A protein surface that mixes exposed hydrocarbon with acidic side chains poses a double problem: a binder must cover the greasy patches without leaving the charges stranded from water. The target here, a STAS/SEC14 domain-containing protein from Halobacteria, presented such a surface to a 68-residue minibinder.

Target sequence: MYEKLDRSSGRVVGYRVRDELSEADVEAMLEDVGETIREEGSARVLVYMPTVPVPDVDALDEDVGFWLQHGDDVEKYAVVGDNRLLEWVTGLEDRVTGVDFEYFDAADLDDAWAWLREDESA

Starting binder: PLPPGIAHALPHVLLYFAMFLIYVIEEEEEGEGEESEEERLARILHALRKFIRIFSMLRDLARERARQ

Computed backbone of the complex, before any changes:
Amino acid sequence: MYEKLDRSSGRVVGYRVRDELSEADVEAMLEDVGETIREEGSARVLVYMPTVPVPDVDALDEDVGFWLQHGDDVEKYAVVGDNRLLEWVTGLEDRVTGVDFEYFDAADLDDAWAWLREDESA
Amino acid sequence: PLPPGIAHALPHVLLYFAMFLIYVIEEEEEGEGEESEEERLARILHALRKFIRIFSMLRDLARERARQ
Repeated sequence: MYEKLDRSSGRVVGYRVRDELSEADVEAMLEDVGETIREEGSARVLVYMPTVPVPDVDALDEDVGFWLQHGDDVEKYAVVGDNRLLEWVTGLEDRVTGVDFEYFDAADLDDAWAWLREDESA
Repeated sequence: PLPPGIAHALPHVLLYFAMFLIYVIEEEEEGEGEESEEERLARILHALRKFIRIFSMLRDLARERARQ
């Protein structure tokens, strides 16, 4: 399941995910990110998962399709969690892809929001 | 370096893979869960087939764009 975080504003949008991450949850989040891109010209995304959800891999096709088409309009990604494997994978992604993709511990959620808002008004 | 669209898609595939691995590890550590062993195996096999298909698709797209 997902919920949109109250600190979302402007181009910066955040979501908490937990339990199971369904196709419908993914579709709803991607639609919201798409609307943000349309309204603001770009988006910056935070995903808050202090407890890692069980993924529905059937959602992967739509998720991949979205990022193939719209990824250039998303400037930064923040994953906020409490899991070493998640941290390691996120760190590898940043180095391999050159996309601005950062991992934050759950205790550092405020730092994740601040990082996403860097240069927002520039 | 990867083509721009693929560069953005790959992190999300890897994130799904990490979430899937965490699922597999946590169910094994508990010894049993809410799922039957057969349901768990079916979910794992389904996920592996999906990941192989998606990675192959991204690889093919990267090759196609490199030729252009």

All structures and binding effects were computed rather than measured, and could be mistaken.

The binder's first helix ran from target G71 and D72, past Y77 and E93, to V52 and L85. Its second helix lay along target V57 to L68. Below, every substitution belongs to the binder, and the residues touched belong to the target.

The first mutant was I6Y+M19F. I6 grazed L68, while M19 nestled against M49, V52, P53 and P55. When the pair was introduced, predicted binding declined. Y6 settled on L68, but F19 missed P53, and binder Y16 and L58 lost contacts. A rigid ring may have fitted less well than flexible methionine.

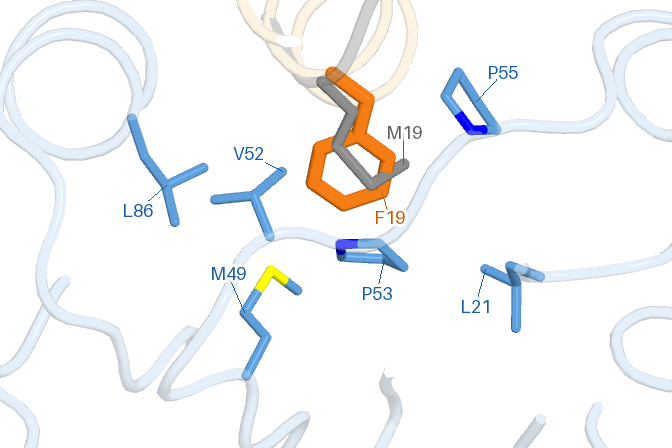
M19F beside target M49, V52, P53 and P55, with the old side chain gray, the new one orange and target residues blue. Only one of the repeated predictions is pictured each time, with dashes for its possible hydrogen bonds; the text counts only contacts that most of the models share.

In A18V+I22L+K50F, the original A18 touched V89, I22 touched V52, N83 and L85, and K50 lay on V57 while pairing with D61. Relative to the start, modelled affinity was sharply lowered. No reliable bound structure emerged, so crowding and loss of the salt bridge remained only possible causes.

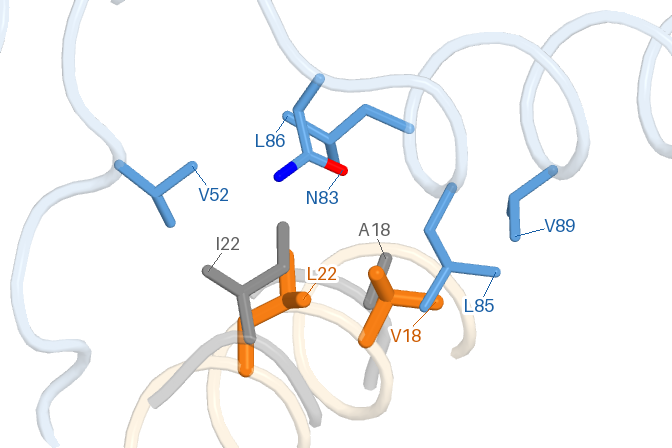
I22L and A18V near target V52, L85 and V89.

P4R+G5P altered the beginning of the first helix, where P4 brushed D72 and G5 brushed W67 and L68. So edited, the binder was predicted to bind more strongly. R4 formed a salt bridge with D72, and P5 rested on L68. Either contact could have helped, as could proline's stiffening of a helix's first turn. This mutant became the current lead.

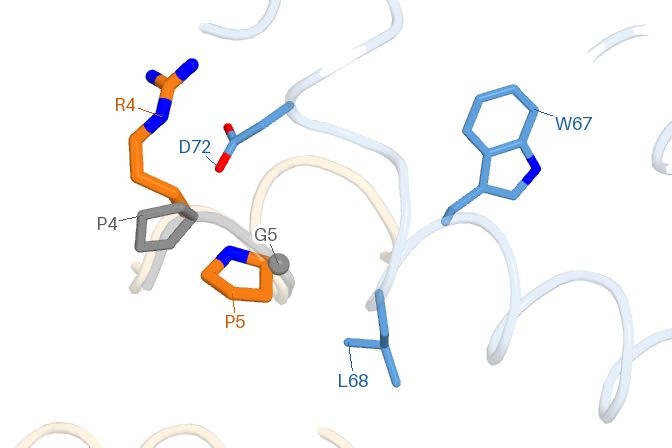
G5P and P4R with target W67, L68 and D72.

L15I+Y16N changed the middle of that helix. L15 touched L86 and bonded through its backbone to E93; Y16 covered P55, L60 and D63, hydrogen bonding to the last. Versus the current lead, the mutant bound about equally well in the prediction. I15 met E93 and F101, while N16 retained L60 and the D63 bond, perhaps the useful part of tyrosine's role. Neither substitution was kept.

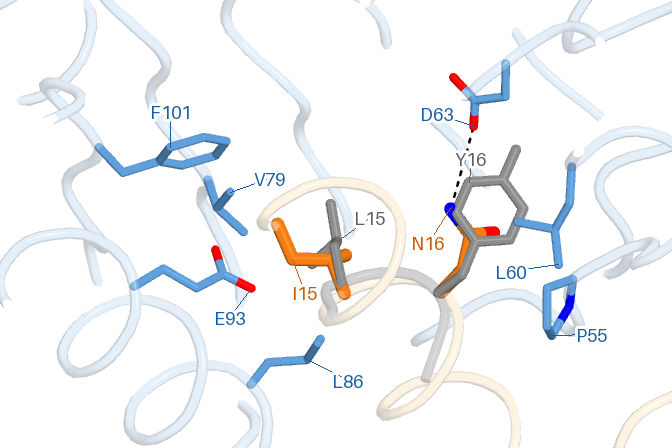
Y16N and L15I among target L60, D63, E93 and F101.

R4P+P11I replaced the partner of D72 and a proline seated against E93, T97 and F101. Where these substitutions were made, computed affinity was roughly preserved, and the current lead stood. The salt bridge vanished, as did binder H8's hydrogen bonds, and I11 retained only F101. New packing by binder P5 and A7 may have compensated.

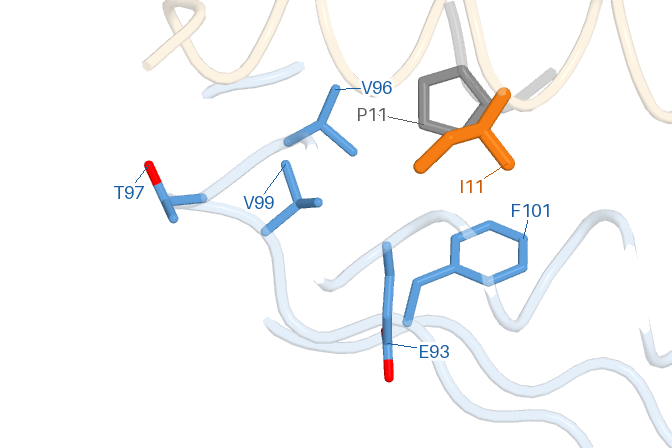
P11I beside target E93, T97 and F101.

R4P+H8F removed the same arginine along with a histidine that touched V99 and hydrogen bonded to D72 and the G71 backbone. With both in place, the binder was expected to bind far worse. P4 made no lasting contact, and F8 kept histidine's neighbours without its bonds. Since those bonds had just proved dispensable, the larger nonpolar ring beside D72 was a plausible culprit.

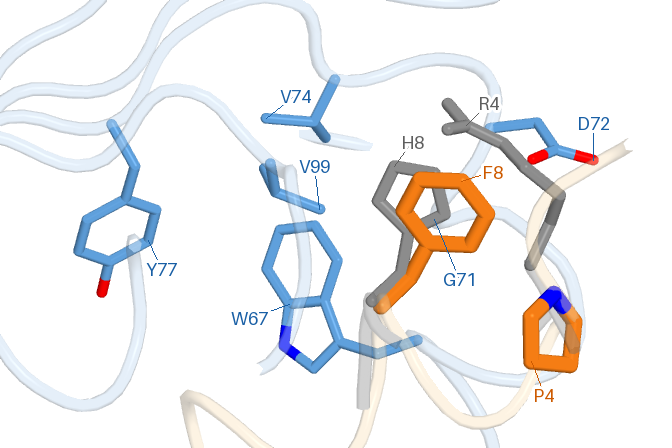
H8F and R4P near target G71, D72 and V99.

Before A9F+L10S+V13W, A9 sat against L68, L10 against T97, and V13 just reached L60 and V64. When these substitutions entered the current lead, predicted binding declined steeply. The binder could not be placed with confidence; two large rings probably demanded more room than the target helix allowed.

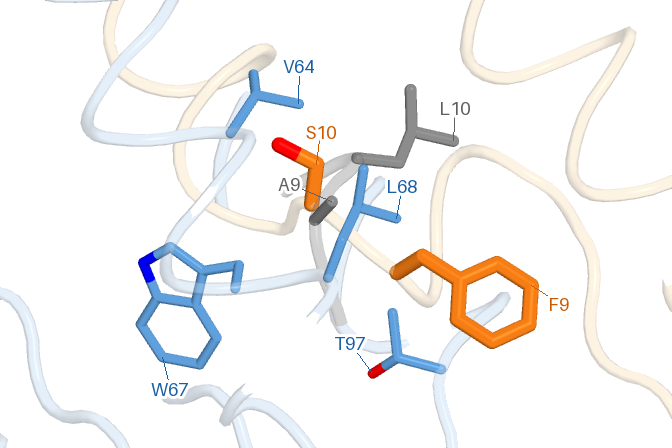
A9F and L10S with target V64, L68 and T97.

L2V+F51Y changed a loop residue skimming T97 and a second-helix ring resting on V57 and L60. Relative to the current lead, modelled affinity was lowered. V2 skimmed V96 and Y51 kept both partners, so the contacts offered little explanation. Burying a hydroxyl against hydrocarbon was one possible cost.

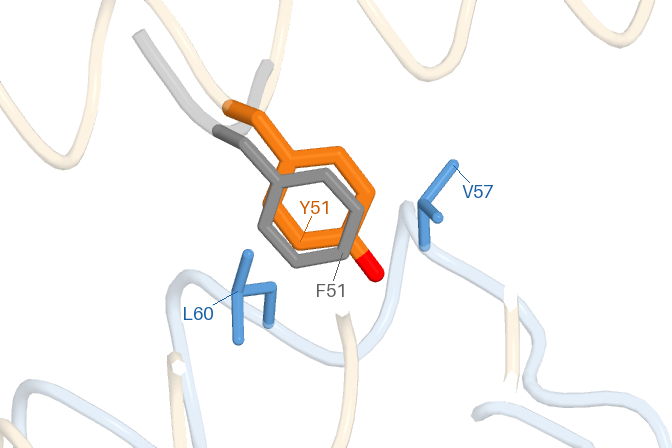
F51Y against target V57 and L60.

P11I+Y23E+H46Q revisited the proline near F101, together with Y23, which touched V54, and H46, which hydrogen bonded to D58. Edited this way, the binder was predicted to bind about as strongly, and the current lead was retained. I11 met E93 and F101, E23 still touched V54, and Q46 let go. Binder H8 again lost its bonds, perhaps offset by a new one from R4 to the target's V74 backbone.

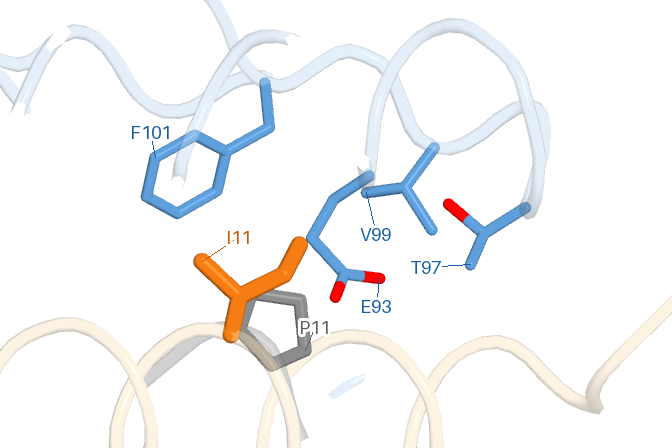
P11I near target E93, V99 and F101.

H8M+K50I put nonpolar chains in place of the histidine bonded to G71 and D72 and the lysine paired with D61. Versus the current lead, computed binding was far worse, and no dependable complex resulted. Both mutants lacking K50 had now fared badly, suggesting that its charge mattered, although neither isolated it.

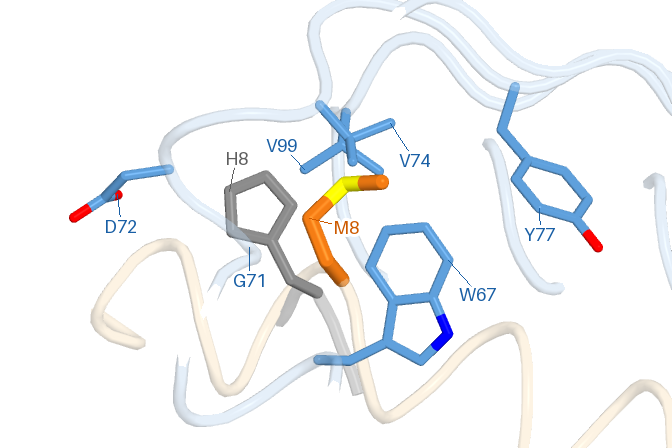
H8M among target W67, G71, D72 and Y77.

P5L+F51V exchanged the proline on L68 and the ring on V57 and L60. Where this pair was introduced, predicted affinity fell a long way. Without a trustworthy bound structure the cause was uncertain, but valine may have left a gap, or leucine may have loosened the helix start.

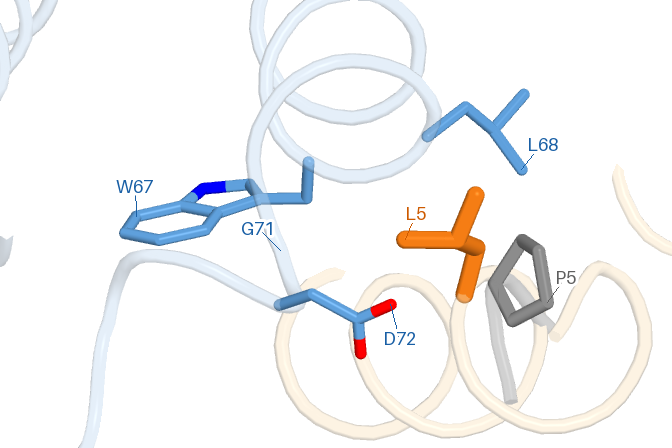
P5L beside target W67, L68 and D72.

In P1Q+H8M+P11L, the old P1 had no stable partner, H8 bonded to G71 and D72, and P11 touched E93, T97 and F101. With all three in place, the binder was expected to bind better. Q1 only brushed T97 and G98, but M8 reached W67, G71 and Y77, while L11 contacted Y77, E93 and F101 and made a backbone hydrogen bond to E93. Binder R4 traded its salt bridge for packing and backbone bonding. Fuller coverage of the target's aromatic rings probably helped, and leucine supplied the backbone NH that proline lacks. This mutant became the current lead, and its tolerance of M8 cast further suspicion on K50I.

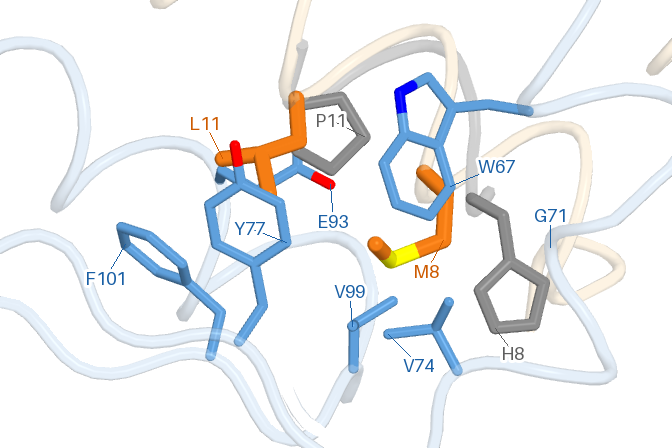
H8M and P11L with target W67, Y77, E93 and F101.

R4P+L10F+I22T followed. R4 now bonded to the backbones of G71, V74 and E75, L10 grazed E93, and I22 touched V52, N83 and L85. When the three were introduced, predicted binding held about steady, and none was adopted. P4 lay on G98, F10 found no regular partner, and T22 kept V52 while hydrogen bonding to N83, possibly balancing the losses.

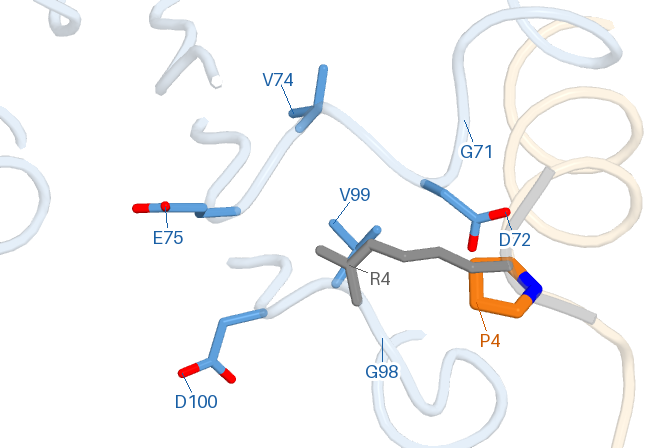
R4P near target G71, V74, E75 and G98.

A7V+A47Y+L61Y enlarged residues that touched T97, V57 and L68, respectively. Relative to the current lead, modelled affinity was greatly lowered. V7 moved to V99, Y47 added packing and a backbone bond at P55, and Y61 scarcely reached L68. Binder L11, H12 and V13 lost contacts, suggesting that the extra bulk displaced the central helix surface.

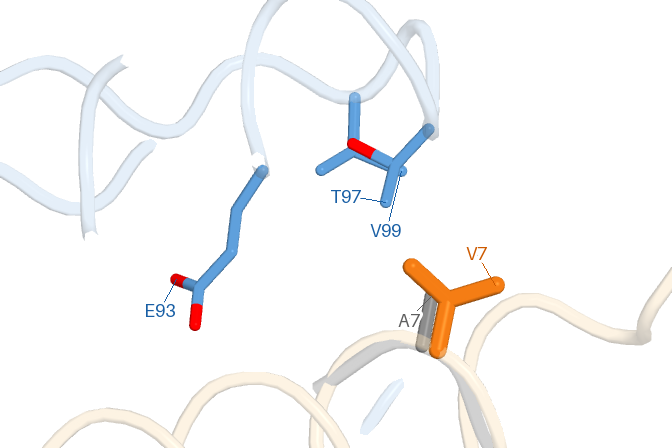
A7V beside target E93, T97 and V99.

L2M+R4L replaced the loop leucine near T97 and the arginine that held the target backbone. So changed, the binder was predicted to bind about as strongly, leaving the current lead in place. M2 stayed peripheral, L4 leaned on G71 and V99, and binder M8 gained V74 and V99. Nonpolar packing apparently stood in for hydrogen bonds.

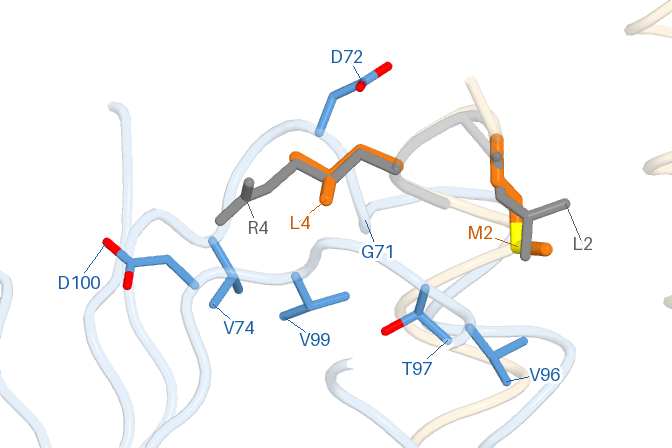
R4L and L2M with target G71, V96, T97 and V99.

H12T+L15H+Y16F altered the centre of the interface. H12 hydrogen bonded to W67 and Y77, L15 touched Y77, V79 and T90, and Y16 covered A59 and L60 while bonding to D63. Versus the current lead, the mutant bound worse in the prediction. T12 bonded to D63 but lost Y77, H15 lay among V79, V89 and F101, and F16 gained L21 and P55 but lost its hydrogen bond. Placing polar histidine in a greasy pocket, or surrendering H12's bonds, may have been responsible.

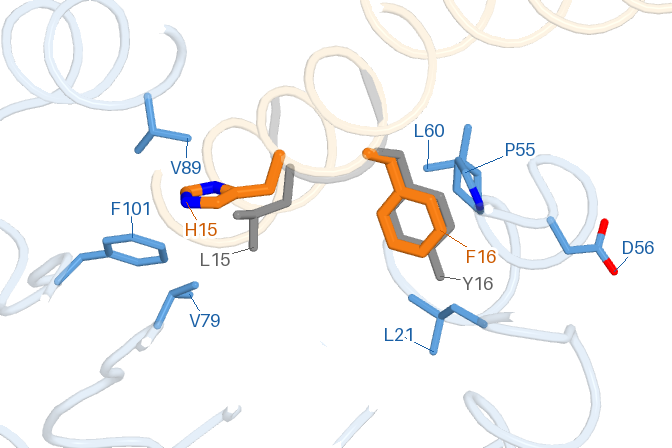
Y16F and L15H among target P55, L60, V79, V89 and F101.

The best design therefore carried P1Q+P4R+G5P+H8M+P11L. It was predicted to bind far better than the start, with a confidently modelled interface.

Final binder: QLPRPIAMALLHVLLYFAMFLIYVIEEEEEGEGEESEEERLARILHALRKFIRIFSMLRDLARERARQ

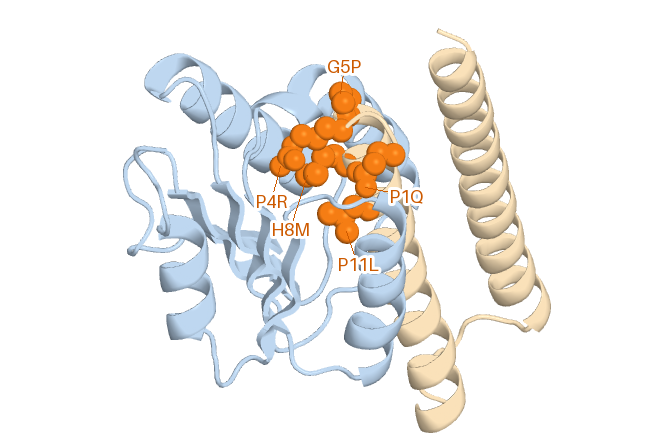
The final complex, with the target pale blue, the binder pale orange and side chains that differ from the start as orange spheres.

For this target, the predictions favored a first helix with flexible nonpolar side chains, M8 and L11, against target W67, Y77 and F101, and hydrogen-bonding H12 beside them. Binder L15 and M19 extended the nonpolar face, and position 16 accepted tyrosine or asparagine, each bonded to target D63. R4 and P5 together improved the helix start, although position 4 also tolerated proline or leucine in some combinations. On the second helix, the predictions favored F51 over target V57 and L60, and positively charged K50 beside target D58 and D61.

The choices to avoid, all inferred from combined substitutions, were extra bulk at closely fitted binder positions such as 7, 9, 13, 18 and 47, phenylalanine at 8 or 19, added polarity at 15 or 51, a small side chain at 51, and hydrocarbon in place of the charge at 50.